Mutating a helical minibinder against a viral tail protein

The site on this tail protein, from a viral metagenome, posed a problem of mixed chemistry. Its helices placed aromatic side chains close to arginines and a lysine, so a binder had to cover greasy surface without burying charges unpaired.

Target sequence: MTPDYILTIALRRSGYHNPTPEQKTNARDYLNMIKTELEGETTWRFLYKVGSITTVAAQREYSLASDVLEPGGFFDYTNGRPISTVHPSDVDDADPDQDFDGEPGRVALTSLNTTTGYWQVDLYPTPDTAGDEIKYRYYATLADLVAGDDDTDLAPKYPRYIQAPLLWGTCGMYKGEKENDSEAFEWQRYSASKKNALAINRRLAVPQRIQMPSSVDTSSFLIHGAVQVD

Starting binder, 83 residues: MSDEEILEELEKLKEDEDIDIEDFVKVMEAAVKQLEKKKTKKEYLKFFYKVVEIASQMVNSEEIVEKEDEHFDEMKKMLKKKK

Structure prediction before any mutation:
Amino acid sequence: MTPDYILTIALRRSGYHNPTPEQKTNARDYLNMIKTELEGETTWRFLYKVGSITTVAAQREYSLASDVLEPGGFFDYTNGRPISTVHPSDVDDADPDQDFDGEPGRVALTSLNTTTGYWQVDLYPTPDTAGDEIKYRYYATLADLVAGDDDTDLAPKYPRYIQAPLLWGTCGMYKGEKENDSEAFEWQRYSASKKNALAINRRLAVPQRIQMPSSVDTSSFLIHGAVQVD
Amino acid sequence: MSDEEILEELEKLKEDEDIDIEDFVKVMEAAVKQLEKKKTKKEYLKFFYKVVEIASQMVNSEEIVEKEDEHFDEMKKMLKKKK
């Protein structure tokens, strides 16, 4: 389905068969509110992505992709080696002089960049070779839908099981106010379709454990399963 | 059609990418007839909510959504009469 389909259905169900541009804009705002609510509901498998870092010799700090909500495991694709996610203090303990360069074997999730808001990581040892590709897995955020997206199919970016609650949630939001029996039925349909989406998401989840060195701080690690369903 | 047969047919239609409107209307008309047979409000709501739950997972044409609305409006009217 397209965003235009969702807006059309939501508006028609509220009695607007020939909507004004303002009515369409309001309906899209409600669609984006439902999108944001669904995004925060759980760790969705369809939001699972792979990002990349290209090493720079003597550079310790790297920014992750701008859409990273929750970063995961790291892997050196050039040298075919996993990279252990560790606490920043573990790097300090391993190299108290902070002068060791080499092939990175550890990554520490440090902070958000104060200018960009992107996640920052430190590689240890600091890379001595430029141009190595380090891949990482993460859960992404969803950008807001804009008027230019209205005629673009939501698939494959939004699977069908997500499209259903987007539709019914938008219908519920557009009927707006409480105390309307018709609005309550839209929210019932949203709840039913969301419950189905959550059940499908749980079935897509195959827990995969990244084997970690003993004594690492697990608060810095993401344990995630499942590849995207074809 | 029994309750179970109606719900099973709705589950099959849910899996279709392009739901046949005639098949959908036939199943929804059978659901209305089954609701007419319900003796109590509790039995009525139990079956009604199961039909709504399956239909809400369907993402298809505007025409299917219009047919859903027509039949659900009829079912809601019947519910008010059951008091």

All structures were modelled, and computation, not experiment, decided whether a mutation strengthened binding, weakened it or left it alone. Each round mutated the binder and was compared with the running best, initially the starting design.

Round 1 made F48N, in helix 3, and scored far below the running best. The phenylalanine had rested against target F185, whereas the variant could not be placed confidently on the target. A small polar amide was probably a poor substitute for a ring beside this aromatic surface.

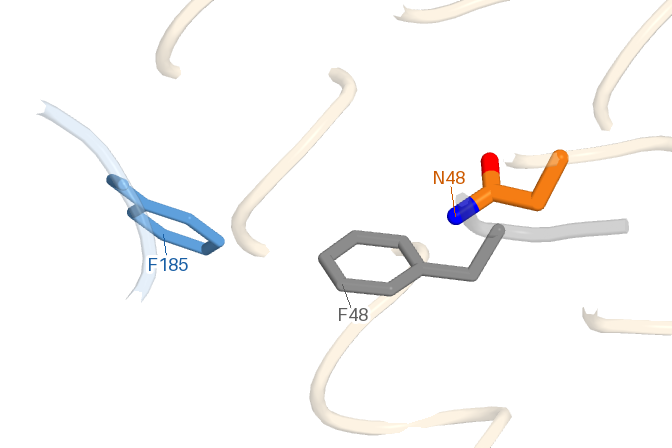
F48N near target F185, with the old side chain gray, the new one orange and target residues blue. Dashes in these pictures mark polar contacts in a single prediction; the discussion ignores those that don't recur across predictions.

Round 2 combined K14W, E53K and F72W, and predicted affinity was far lower, with no reliable pose. K14 in helix 1 had only grazed target R160, E53 in helix 3 had formed a salt bridge with target K195, and F72 in helix 4 had touched target F185. Charge repulsion at 53 or crowding at 72 could have been responsible.

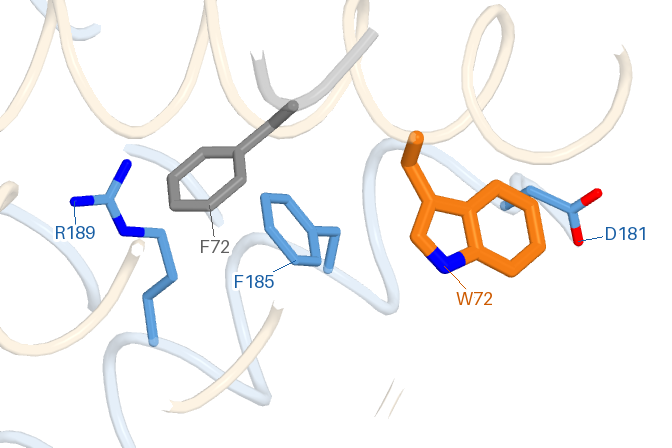
F72W laid onto the earlier pose, with target D181, F185 and R189.

Round 3 tried E17Q, F48A and E68R, which scored far below the running best. Loop residue E17 had scarcely reached target R160, but F48A removed the ring beside target F185, and E68R, in helix 4, put a positive charge where an acid had paired with target R189. No dependable pose emerged to separate these effects.

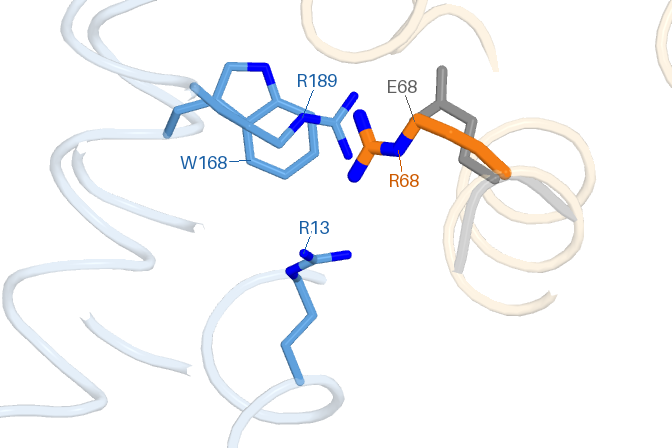
E68R laid onto the earlier pose, with target R13, W168 and R189.

In round 4, A55I, V65K and D69Y gave much lower predicted affinity and an uncertain placement. The backbone of A55, in helix 3, had hydrogen-bonded to target R189. In helix 4, V65 had packed against target I9 and D69 had paired with target R13. Added bulk, a charge beside a hydrophobic residue and a missing acid were all plausible costs.

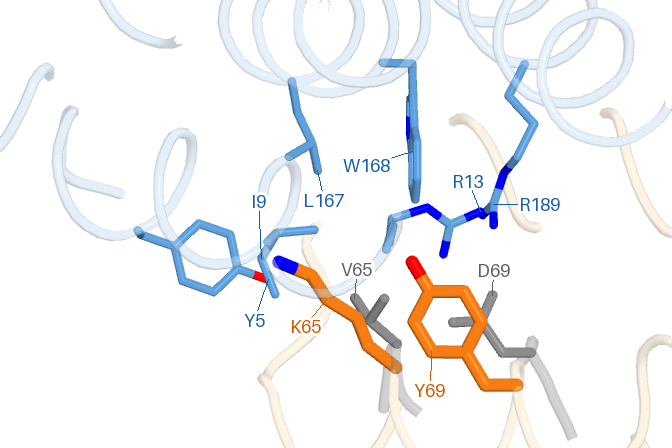
D69Y and V65K laid onto the earlier pose, with target Y5, I9, R13, W168 and R189.

Round 5 brought Y49P, N60D and E68A, and the variant scored far below the running best, without a credible pose. Y49 had lain against target Q188, loop residue N60 had made a backbone hydrogen bond with target Y5, and E68 had paired with target R189. Proline may have disrupted helix 3, though it was not tested alone.

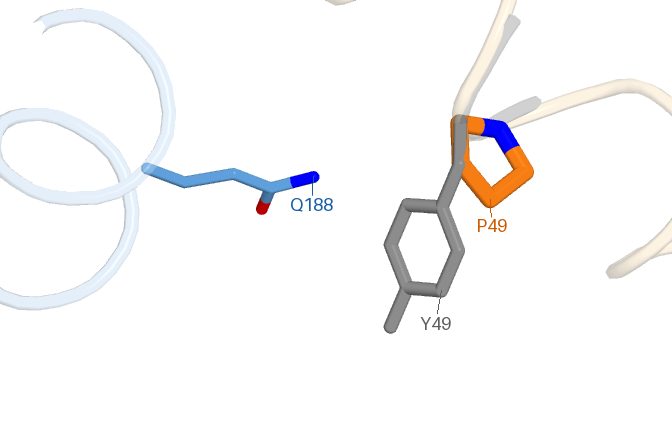
Y49P laid onto the earlier pose, with target Q188.

Round 6 paired V65I with D69S, and predicted affinity fell far lower. The model could not settle on a binding mode. Isoleucine kept the hydrophobic character facing target I9, so serine's inability to form the salt bridge with target R13 seemed the likelier cause, although the extra methyl at 65 was not excluded.

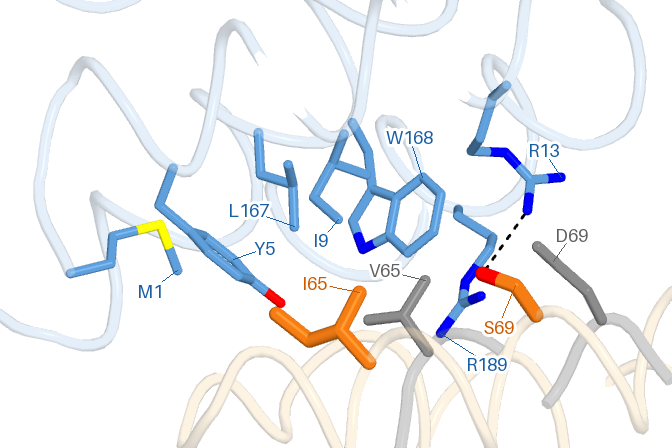
V65I and D69S, with target Y5, I9, R13 and R189.

Round 7 introduced S61N, E68A and D69G, scoring far below the running best. Loop residue S61 had only brushed target Y5, but the neighboring acids had paired with target R189 and R13. Removing both, and putting flexible glycine in a helix, might explain why no trustworthy pose was found.

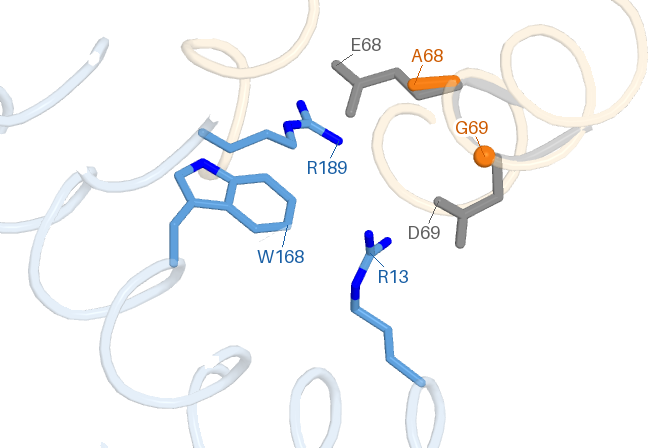
D69G and E68A laid onto the earlier pose, with target R13, W168 and R189.

Round 8 made E17D, S56R and E62D, and predicted affinity was much lower, with the pose unresolved. E17 was peripheral, but S56 in helix 3 had hydrogen-bonded to target W168 and R189, where arginine would add bulk and like charge. E62 in helix 4 had touched target Y5 and I9 and paired with target R12, which a shorter acid might struggle to reach.

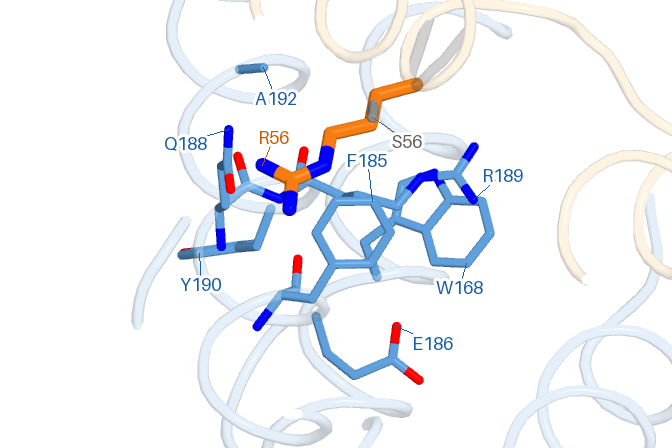
S56R laid onto the earlier pose, with target W168, F185, R189 and A192.

Round 9 tested Y49N with E68W and scored above the running best. N49 made no consistent contact where tyrosine had met target Q188. W68 exchanged the salt bridge for packing against target W168 and R189, plausible partners for an indole ring. Binder K14 and the E15 backbone gained hydrogen bonds to target N196 and R160, respectively, while binder F48 and V52 left target F185 and A55 lost its bond to target R189. Neither mutation could be credited alone, and both were carried forward.

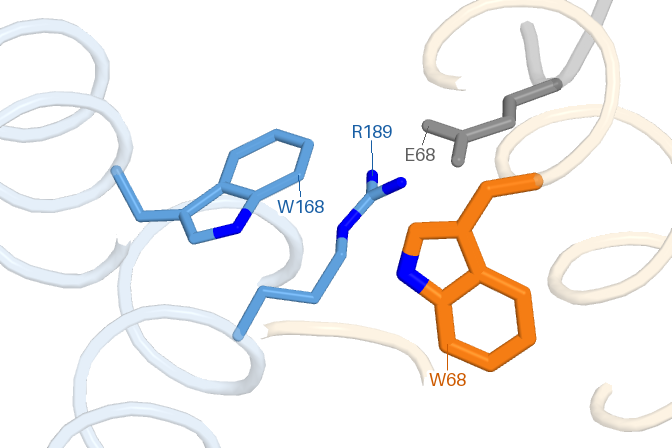
E68W, with target W168 and R189.

Round 10 changed that position again with W68Q, and predicted affinity was higher. Glutamine only skimmed target W168 and R189, but binder F48 and V52 returned to target F185, and N49 hydrogen-bonded to target Q188. The new K14 and E15 bonds disappeared, as did a contact between binder F72 and target Q188. The smaller residue may have let helix 3 seat better. This variant became the running best.

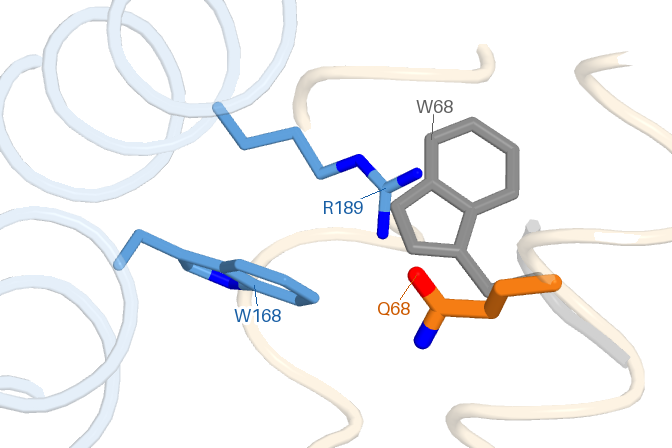
W68Q, with target W168 and R189.

In round 11, I21L, V52L and K76L together scored above the running best. Position 21, in helix 2, had no regular target contact before or after. L52 extended the valine's packing from target F185 to Q188 and A192, and L76, in helix 4, met target F185 with an uncharged side chain. Binder K14 regained its bond to target N196, while N49 lost its bond to target Q188. Better hydrophobic coverage was a reasonable explanation, but no mutation was isolated. All three were kept.

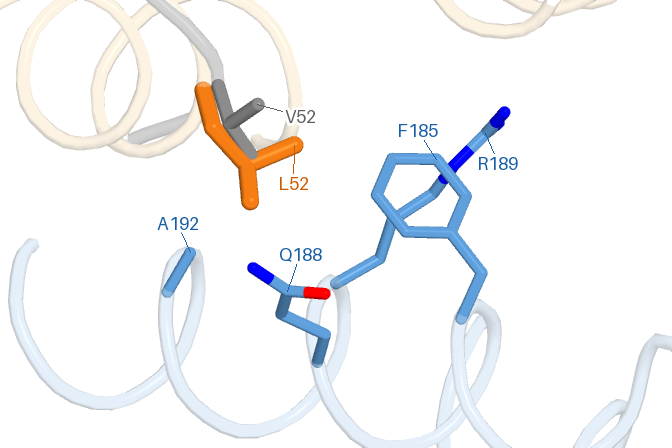
V52L, with target F185, Q188, R189 and A192.

Round 12 applied D16K, Q57R and D69S, and predicted affinity was far lower, with no convincing pose. Loop residue D16 had made a backbone hydrogen bond with target R160. Q57 in helix 3 had nestled among target Y161, S193 and N196, bonding to the backbone of Y161 and S193, and D69 had paired with target R13 and R189. Every mutation made the binder more positive, which probably suited this basic site poorly.

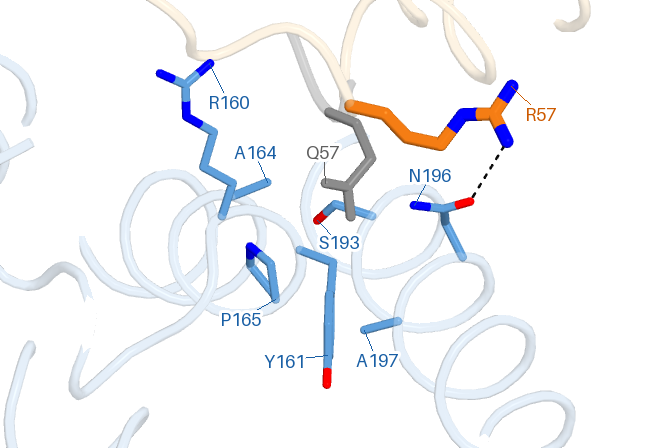
Q57R, with target R160, Y161, S193 and N196.

Round 13 made E15D, in helix 1, and scored below the running best. Either acid made only glancing contact with target R160. Elsewhere, binder K14 and D16 lost their bonds to target N196 and R160, and S56 stopped packing on target S193, although Q57 gained a bond to target N196. Aspartate, a poorer helix former, may have shifted the neighboring residues.

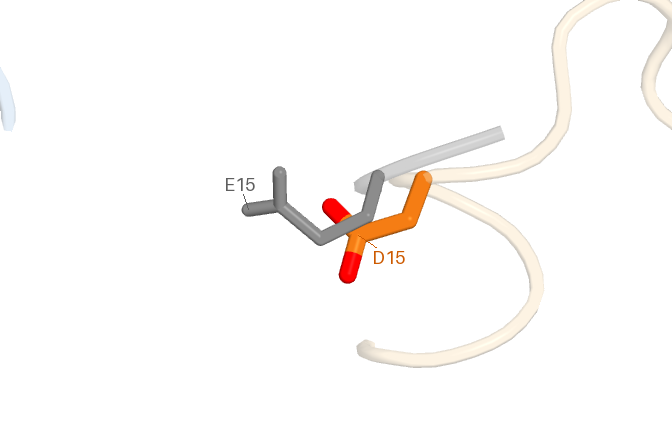
E15D, with no target residue close enough to be drawn.

With E17D, S56E and V59L in round 14, predicted affinity was much lower and the placement unreliable. E17 had remained at the fringe of target R160. S56 had hydrogen-bonded to target W168 and S193, and loop residue V59 had fitted among target M1, A164, L167 and W168. Larger side chains may have overfilled either space.

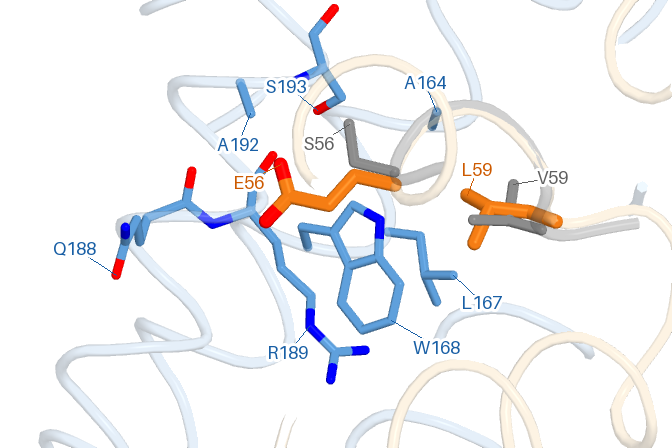
V59L and S56E laid onto the earlier pose, with target A164, L167, W168 and S193.

Round 15 tried K14R, which scored about level with the running best. Arginine preserved both the backbone hydrogen bond to target R160 and the bond to target N196, suggesting that either long, basic side chain could serve. Lysine was retained.

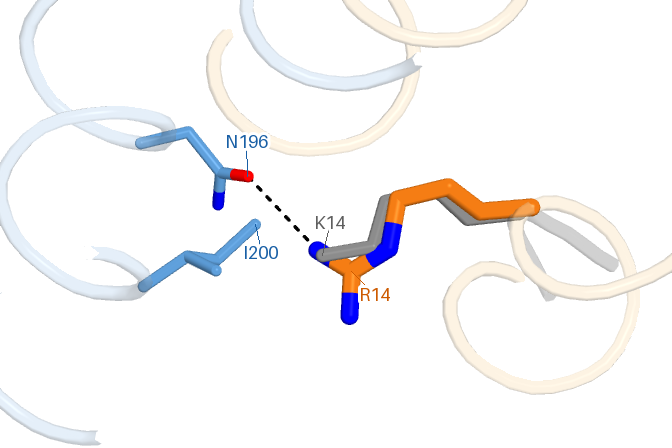
K14R, with target N196 and I200.

Round 16 combined L52E and S56F, and predicted affinity dropped far lower, leaving no believable pose. Glutamate put a charge where leucine had covered target F185, Q188 and A192, while phenylalanine put a large ring in serine's place beside target W168 and S193. Either could have obstructed helix 3.

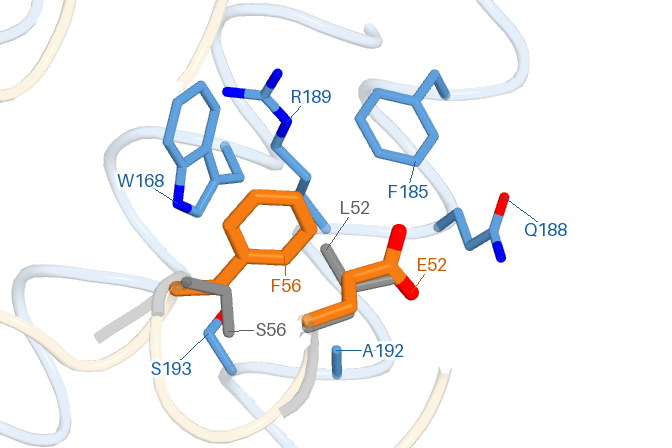
S56F and L52E laid onto the earlier pose, with target W168, F185, Q188, A192 and S193.

Round 17 made E53F and scored far below the running best. Glutamate had packed against target A192 and K195 and formed a salt bridge with the lysine. The variant docked differently, with F53 against target V50, F75, Y77, K135 and G225 and a backbone hydrogen bond to that glycine. The acid probably helped to specify the original site.

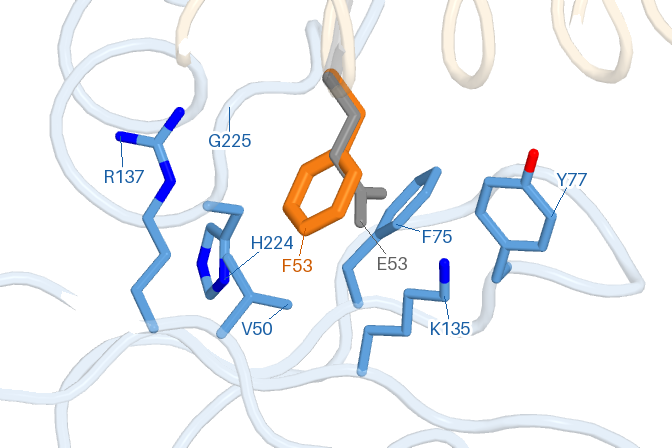
E53F with the old binder laid onto the new pose, near target V50, F75, Y77, K135 and G225.

The best design overall came from round 11 and carried I21L, Y49N, V52L, E68Q and K76L. It scored far above the start, with a confidently predicted interface.

Final sequence: MSDEEILEELEKLKEDEDIDLEDFVKVMEAAVKQLEKKKTKKEYLKFFNKVLEIASQMVNSEEIVEKQDEHFDEMLKMLKKKK

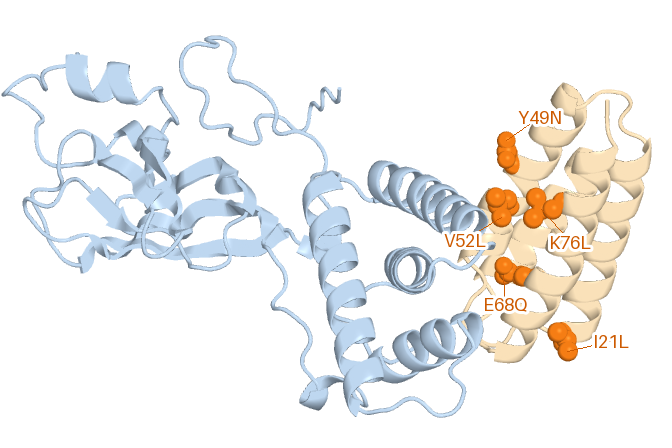
The final complex, with the target pale blue, the binder pale orange and side chains that differ from the start as orange spheres.

The predictions favored hydrophobic cover for target F185, supplied by binder F48, L52, F72 and L76, with a compact V59 beside target A164, L167 and W168. Around these they favored acids facing the target's positive residues: binder E53 for K195, E62 for R12, and D69 for R13 and R189. A small S56 and a polar Q57 supplied hydrogen bonds, and either lysine or arginine served at binder position 14. Not every salt bridge was needed, since the best design had a neutral glutamine at 68, which outscored tryptophan.

The clearest changes to avoid, each tested alone, were asparagine at binder position 48, phenylalanine at 53 and, less severely, aspartate at 15. The predictions also disfavored every variant that enlarged S56 or removed the acid at 69, although those mutations always came with others.